# Fitting a Two-Helix Minibinder to a Cupin Surface

The target is a ChrR-like cupin domain-containing protein from unclassified Candidatus Rokubacteria. The site poses an awkward chemical problem. It is built from strands and loops rich in proline, glycine, alanine and valine, so it offers small greasy surfaces and exposed backbone but few side chains to grip. Its main charged feature is a pair of arginines, Arg20 and Arg21. A binder must therefore fit closely, and also satisfy the polar groups around the edges.

The binder is a 73-residue minibinder that meets this site with two helices. Structures and effects alike come from computation, with each interface scored by a model; nothing here is measured at the bench.

Target sequence: MTDTPPSLFVDVAGRPWQERRPGIHWKVLWEEGDRRAVLMRYAPGAAIPRHRHLGDEQIFVLEGSVTDDTGTCTRGNYARRPPGCVHAVVSPGGALVLAIMTGGTEPVETVARDARHR

Starting binder sequence: MTEKEKLFKKYEKILIDIGMSNAYVYDNLLEKFKDDPEDFEFFEEVMKIFKKMLEFYNKKRKKVKKEIEEEKQ

Co-folded model of the target and the binder:
Amino acid sequence: MTDTPPSLFVDVAGRPWQERRPGIHWKVLWEEGDRRAVLMRYAPGAAIPRHRHLGDEQIFVLEGSVTDDTGTCTRGNYARRPPGCVHAVVSPGGALVLAIMTGGTEPVETVARDARHR
Amino acid sequence: MTEKEKLFKKYEKILIDIGMSNAYVYDNLLEKFKDDPEDFEFFEEVMKIFKKMLEFYNKKRKKVKKEIEEEKQ
Repeated sequence: MTDTPPSLFVDVAGRPWQERRPGIHWKVLWEEGDRRAVLMRYAPGAAIPRHRHLGDEQIFVLEGSVTDDTGTCTRGNYARRPPGCVHAVVSPGGALVLAIMTGGTEPVETVARDARHR
Repeated sequence: MTEKEKLFKKYEKILIDIGMSNAYVYDNLLEKFKDDPEDFEFFEEVMKIFKKMLEFYNKKRKKVKKEIEEEKQ
């Protein structure tokens, strides 16, 4: 009998969608301590206001796109939010995104909504 | 860029602005209004209006996108 942890296989269709905020749902695929993988669904126009990532977040866009003040991640592409990253995110046309994250986020006071960014 | 491509980008910018406003209103007002039934009922009506605005402009966005795709055929 081996002492190695087994693979985890997930029936994604069998997992319930959970509403996180208006227009944003997710399915938790796995969770261990402060680490998790989720499938996120953005309705058109859904947004997450300015927040700070306390840990690392990696995303892969399966459908549509997500946009922050520094760029857009489209279908088939990857983005990383390192610890300390501060941004607001929106999906104008909606999106389906795989996210793998450690820790959580905390809200940050909105500074400006104009195109004044680096 | 064509006139239809400019219009598509305009609708995407509108959706971004409405979506960000909707999220900000939700985050800042839900806790203030949820404990009084009359306040909460009004808050929910406001959120329905945001949803209608998003639906309206997403329809416009999708229509223009389809027209752009048809012109490339």

In the starting model, helix 1 of the binder does most of the work. Its Glu12, Leu15 and Ile16 lie against target Pro92, Ile16 also reaches Val90, Met20 meets Ala88, Tyr26 covers Pro22, and Asp27 forms a salt bridge with Arg21. Ala23 sits close to Ala47 and Pro49, and its backbone hydrogen-bonds to Arg21. Helix 2 adds Leu54 on Gly45, Asn58 on Pro44 and Arg61 on Gly93. This design is the first baseline.

## 1. L15I + G19Q + Y24F

Three substitutions fall on helix 1. Leu15 rests on target Pro92, Gly19 passes lightly by Gly45 and Ala47, and Tyr24 grazes Pro49 and Thr110. Can this stretch take a reshaped greasy side chain, a longer polar one and the loss of a hydroxyl together?

Result: The mutant is much less likely to bind, by the model, and the baseline stands. No dependable placement emerges, so there are no new contacts to read. Glutamine is far bulkier than glycine and may crowd the surface, but the three changes cannot be separated here.

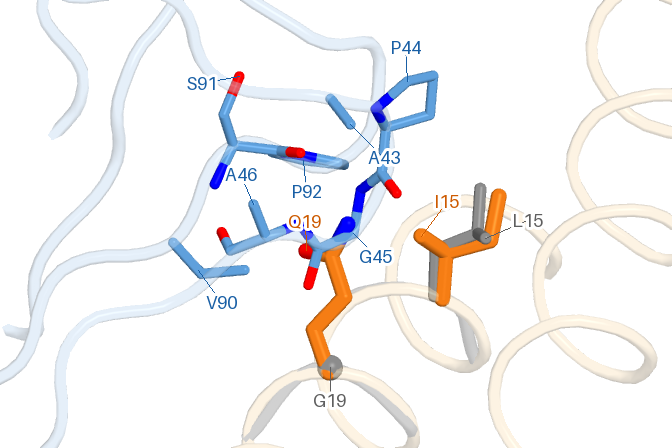
Binder substitutions L15I and G19Q laid onto the earlier design's pose near target Pro44, Gly45, Val90 and Pro92, with old side chains gray, new ones orange and target residues blue. Here and below, any dashes link polar atoms that lie close in one sampled model; the discussion ignores those that don't recur across predictions.

## 2. L54D

Leu54, on helix 2, lies against target Gly45. What happens when this greasy side chain becomes a short, negatively charged one?

Result: Predicted binding is far weaker, and the baseline is unchanged. The model finds no trustworthy pose for the mutant. A likely reason is that a carboxylate pays a cost for leaving water at a contact that offers it no charged partner.

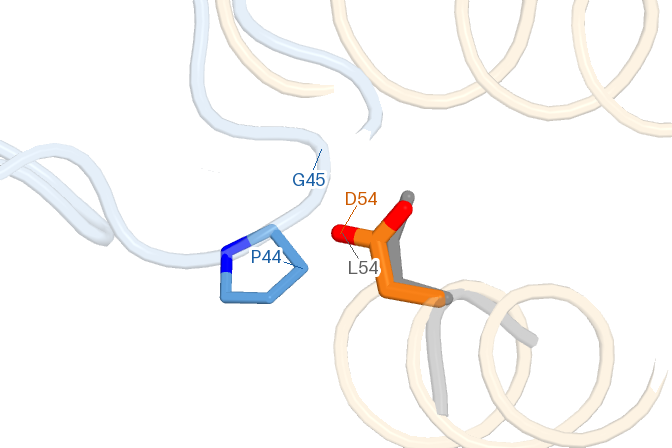
Binder substitution L54D beside target Pro44 and Gly45.

## 3. L54T

The same Leu54, still touching target Gly45, now becomes threonine, which is smaller and only mildly polar. Is a gentler change tolerated?

Result: Binding is predicted to be weaker, though the drop is less severe than with aspartate. The baseline keeps its leucine. Thr54 settles against Pro44 instead of Gly45. Threonine has less greasy surface than leucine, which probably accounts for part of the loss.

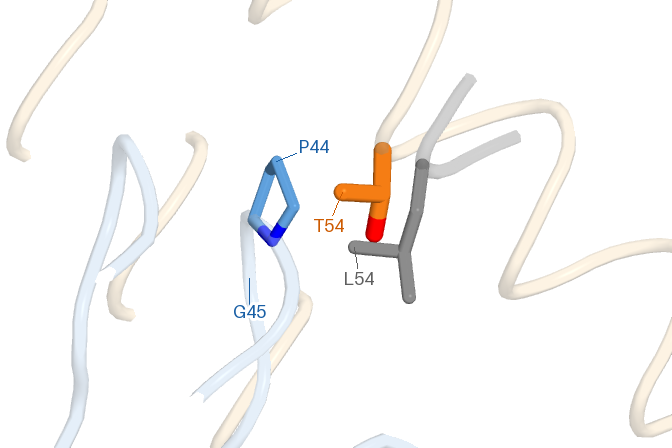
Binder substitution L54T beside target Pro44 and Gly45.

## 4. R61K

Arg61, on helix 2, lies over target Gly93. Lysine keeps the positive charge but swaps arginine's broad, flat end group for a compact amine. Is the charge enough?

Result: Apparently not: the mutant is much less likely to bind, by the model, and Arg61 stays. The predicted complex loses its definite arrangement. Since the charge is kept, the flat end group of arginine may be what matters.

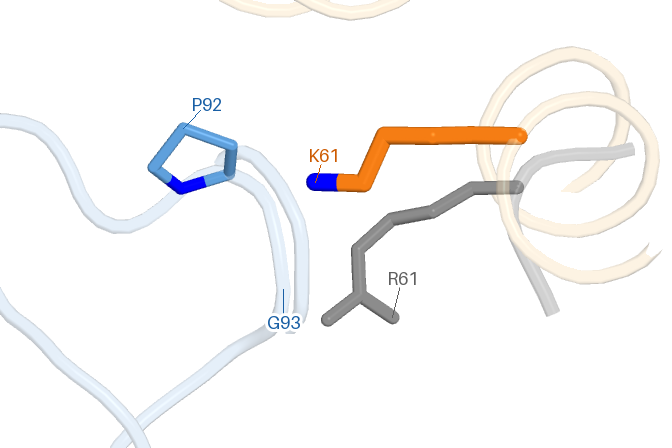
Binder substitution R61K near target Pro92 and Gly93.

## 5. A23I

Ala23 sits mid-helix 1, against target Ala47 and Pro49, with its backbone hydrogen-bonded to Arg21. Would a larger greasy side chain cover more of this surface?

Result: The model predicts much weaker binding, so the baseline retains alanine. It gives no reliable position for Ile23. The extra bulk probably has no room where the helix already runs close to the target.

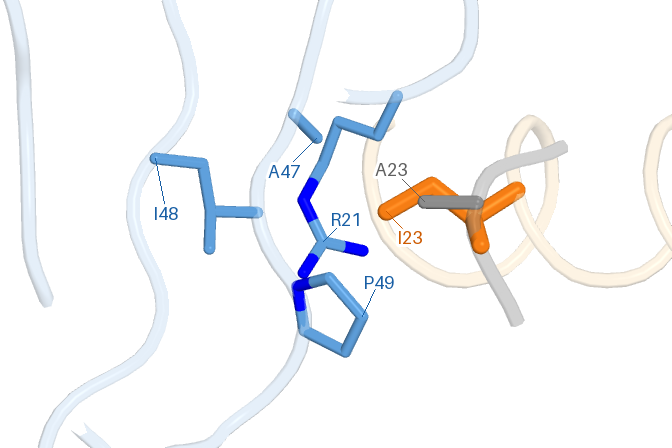
Binder substitution A23I near target Arg21, Ala47, Ile48 and Pro49.

## 6. M20F

Met20, on helix 1, touches target Ala88. Phenylalanine replaces a flexible chain with a rigid aromatic ring. Does the ring suit this patch?

Result: Yes, by the model: predicted binding is stronger, and M20F joins the baseline. Phe20 now meets Ala47, Ala88, Val89 and Val90. The ring likely offers a wider greasy face to these small nonpolar residues.

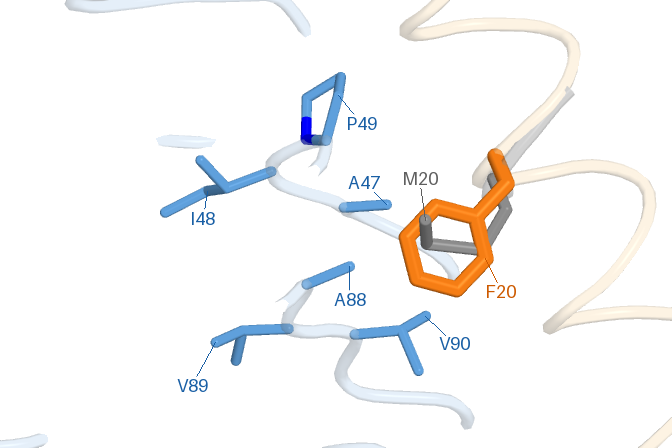
Binder substitution M20F near target Ala47, Ala88, Val89 and Val90.

## 7. M47V

Met47, on helix 2, only grazes target Pro22. Valine is also greasy but much shorter. Does so slight a contact matter?

Result: The mutant fares far worse in the prediction, and Met47 remains. Val47 holds no lasting contact with the target. Its shorter side chain may simply fail to reach, although losing so light a touch hardly explains the size of the drop.

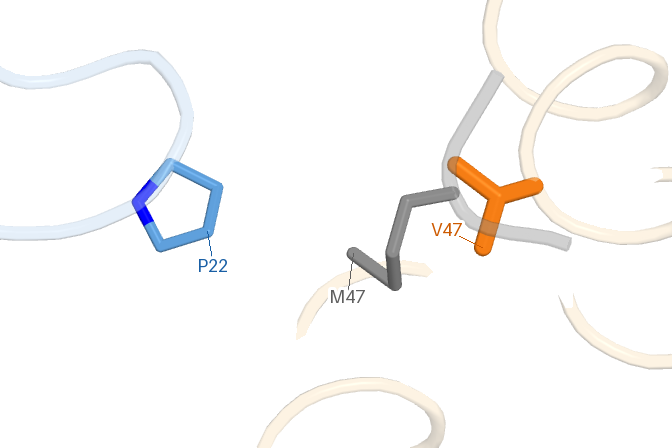
Binder substitution M47V near target Pro22.

## 8. A23G

In the current baseline, Ala23 still lies against target Ala47 and Pro49. Glycine removes its only side-chain carbon. Does the site prefer even less bulk here?

Result: Binding is predicted to be far weaker, and alanine stays once more. The mutant has no well-defined bound pose. Glycine gives up the small greasy contact and also makes a helix more flexible, and either could contribute.

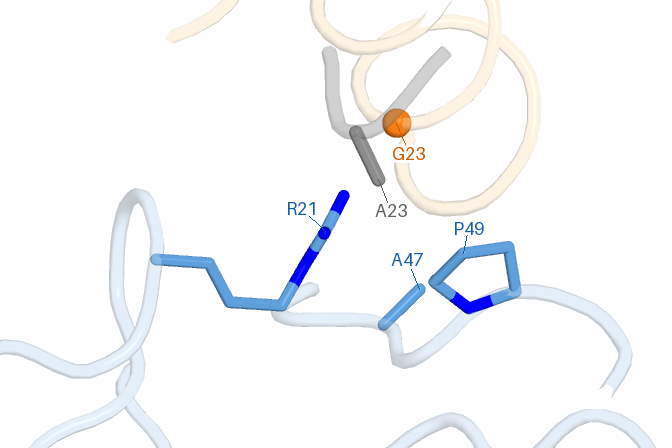
Binder substitution A23G near target Arg21, Ala47 and Pro49.

## 9. I16F + N22K + K72E

Ile16 covers target Val90 and Pro92, Asn22 brushes Pro22, and Lys72, near the end of helix 2, has no lasting contact with the target. What do a larger ring, a new positive charge and a charge reversal do together?

Result: This mutant is much less likely to bind, by the model, and none of its changes is kept. The prediction does not settle on a bound arrangement. Phenylalanine may be too large at position 16, but no single change can be blamed.

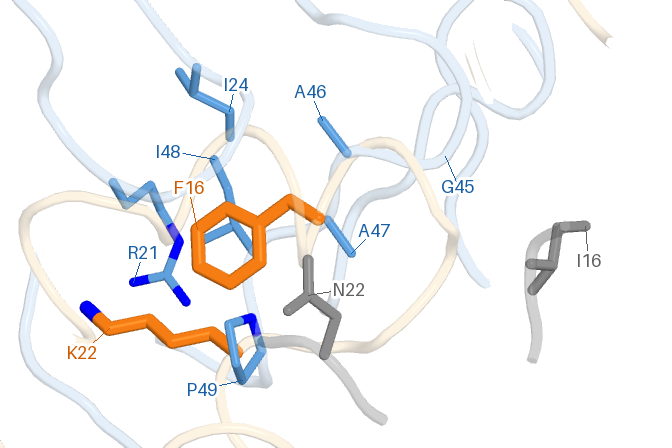
Binder substitutions I16F and N22K laid onto the earlier design's pose near target Arg21, Gly45, Ala47 and Pro49.

## 10. E12Y

Glu12, early in helix 1, rests on target Pro92. Aromatic rings often pair well with proline. Is tyrosine an improvement?

Result: Predicted binding falls sharply, and Glu12 stays in the baseline. Tyr12 still lies against Pro92, so the listed contacts do not explain the loss.

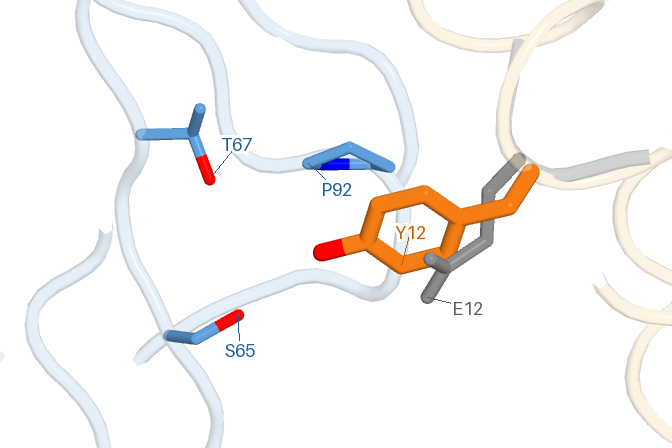
Binder substitution E12Y near target Ser65, Thr67 and Pro92.

## 11. E12F

The same Glu12, on target Pro92, now becomes phenylalanine, an aromatic ring without tyrosine's hydroxyl. Does removing that polar group help?

Result: The outcome is again a much weaker predicted complex, and the baseline holds. This time the model offers no pose worth reading. Both aromatic versions remove glutamate's negative charge, which may be useful here, though no contact shows how.

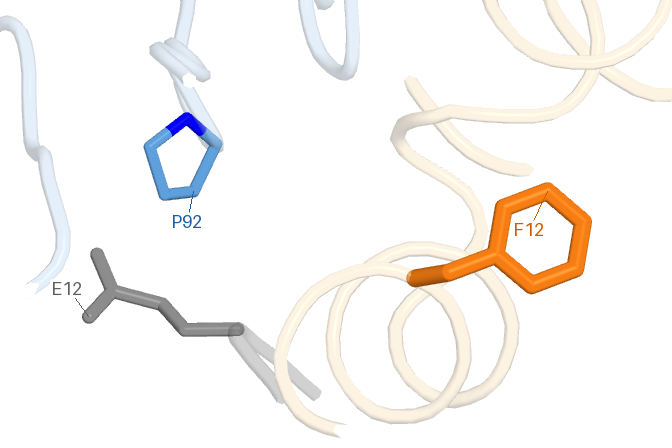
Binder substitution E12F laid onto the earlier design's pose near target Pro92.

## 12. N22L

Asn22, on helix 1, makes only slight contact with target Pro22. Leucine trades its polar amide for a greasy side chain. Does fuller contact with the proline pay off?

Result: By the model, the mutant is about as likely to bind as the baseline, which keeps asparagine. Leu22 does lie more firmly on Pro22. The greasy contact gained may be offset by the loss of a polar group.

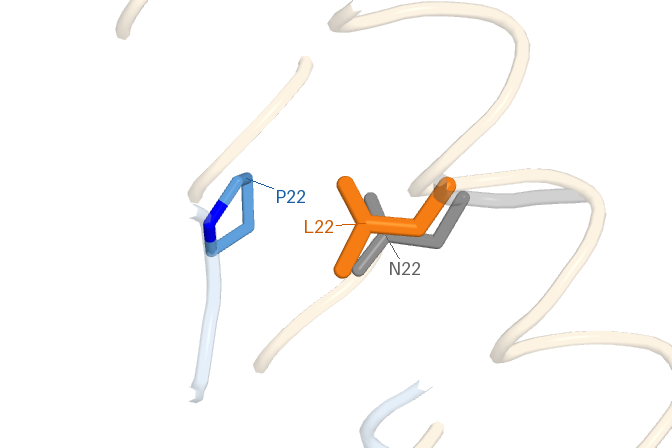
Binder substitution N22L near target Pro22.

## 13. A23V

Ala23 rests on target Ala47 and Pro49. Valine is larger than alanine but smaller than isoleucine. Is there an intermediate size that works?

Result: Much weaker binding is predicted, and the baseline is unaltered. Val23 touches the same two residues, so contacts alone do not reveal the problem. Crowding remains a reasonable guess, since the bulkier isoleucine also fails.

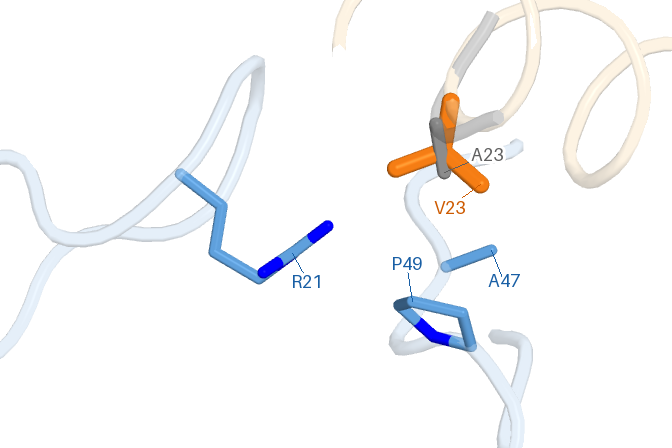
Binder substitution A23V near target Arg21, Ala47 and Pro49.

## 14. G19A

Gly19, on helix 1, passes lightly by target Gly45 and Ala47. Alanine adds one methyl group and usually favors a helix. Can the interface accommodate it?

Result: The model rates this mutant far less likely to bind, and Gly19 stays. No firm placement is found. Even a methyl group may be too much where the helix comes this near the target.

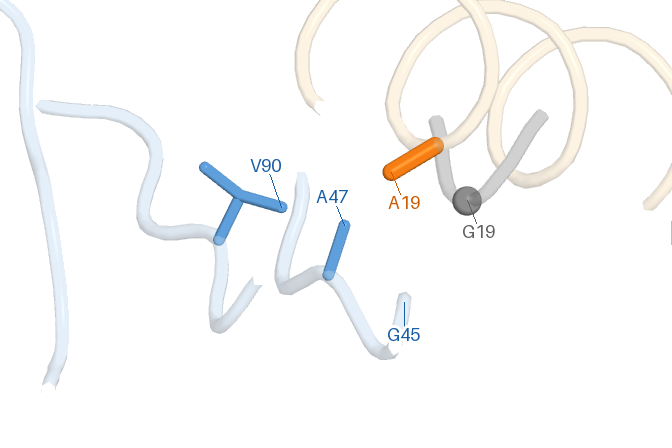
Binder substitution G19A near target Gly45, Ala47 and Val90.

## 15. N22R

Asn22 still only skims target Pro22. Arginine is longer, positively charged and rich in hydrogen-bonding groups. Can it find a partner?

Result: Predicted binding is stronger, and N22R enters the baseline beside M20F. The Arg22 side chain hydrogen-bonds to the backbone of Pro22 and also lies against that residue, while Leu54 loses its contact with Gly45. The new polar contact plausibly outweighs that loss.

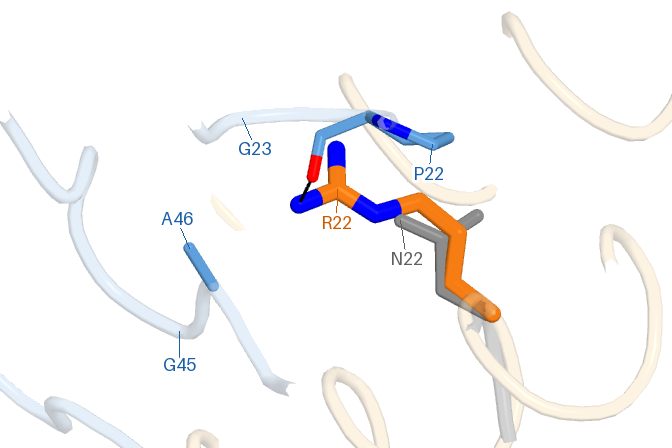
Binder substitution N22R near target Pro22, Gly23, Gly45 and Ala46.

## 16. R61E

Arg61 lies over target Gly93. Glutamate reverses its charge and shortens the side chain. Will the position accept a negative group?

Result: The mutant is predicted to bind far more weakly, so Arg61 is retained. Its bound pose cannot be trusted. As lysine fails here too, the loss of arginine's own end group is a likelier common cause than charge alone.

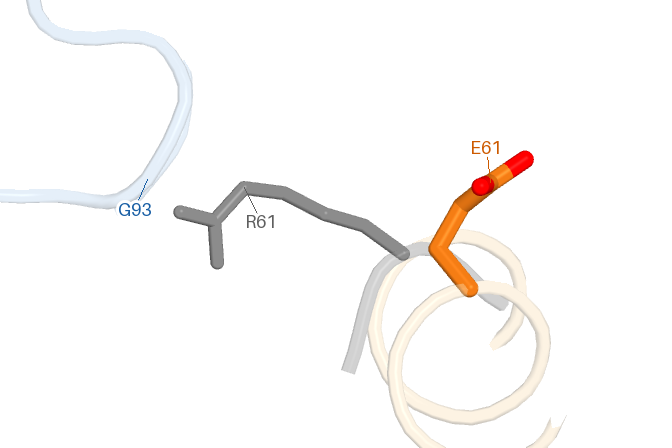
Binder substitution R61E laid onto the earlier design's pose near target Gly93.

## 17. I14A + D39K + K62E

Ile14 on helix 1, and Asp39 and Lys62 on helix 2, have no lasting contact with the target. Can changes away from the interface matter?

Result: The combined mutant is more likely to bind, by the model, and all three substitutions are carried forward. None of the new residues gains a steady target contact, so the interface does not explain the improvement. Nor can it be assigned to any one of the three.

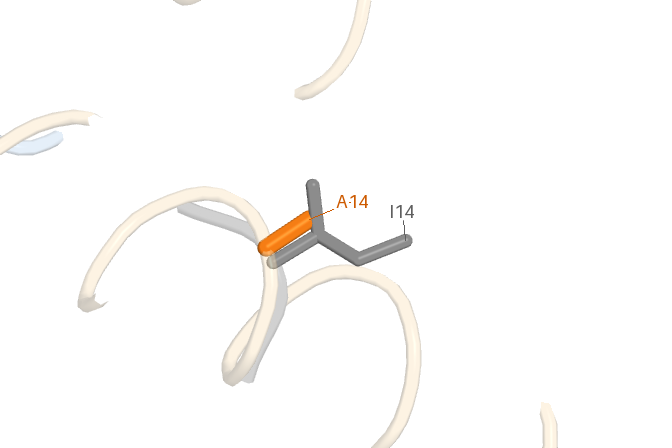
Binder substitution I14A, with no target residue close enough to be drawn.

## The best design

The overall best is this last mutant, which carries M20F, N22R, I14A, D39K and K62E. Its predicted binding is far stronger than that of the starting design, and its modelled interface is confident.

Final binder sequence: MTEKEKLFKKYEKALIDIGFSRAYVYDNLLEKFKDDPEKFEFFEEVMKIFKKMLEFYNKKREKVKKEIEEEKQ

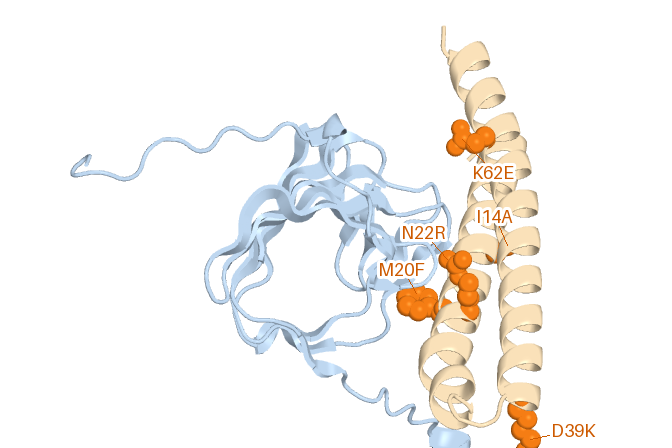
The whole final complex, with the target pale blue, the binder pale orange and the side chains that differ from the start shown as orange spheres.

## What this target wants from a binder

The predictions favor a close-fitting helix 1. Position 23 wants alanine: glycine, valine and isoleucine all fare far worse. Position 19 favors glycine over alanine, and glutamine appears only in a failed combination. Position 20 prefers a phenylalanine ring over methionine against Ala47, Ala88 and Val90.

At the edges, polar chemistry counts. Position 22 favors arginine, which reaches the backbone of target Pro22, while leucine merely matches asparagine; lysine is tested only alongside other changes. Position 12 favors glutamate over tyrosine or phenylalanine, even beside a proline. Position 61 favors arginine, and neither lysine nor glutamate replaces it.

On helix 2, position 47 favors methionine over valine. Position 54 prefers leucine to threonine and especially to aspartate, although its contact with Gly45 later disappears without preventing a gain.

Some questions stay open. Leu15, Ile16 and Tyr24 are changed only in combinations, while Tyr26, Asp27 and Asn58 are never varied, so their contacts suggest a role without testing it. The main things to avoid, by these predictions, are added bulk at positions 19 and 23, a negative charge at 54 or 61, and the assumption that more greasy surface always helps.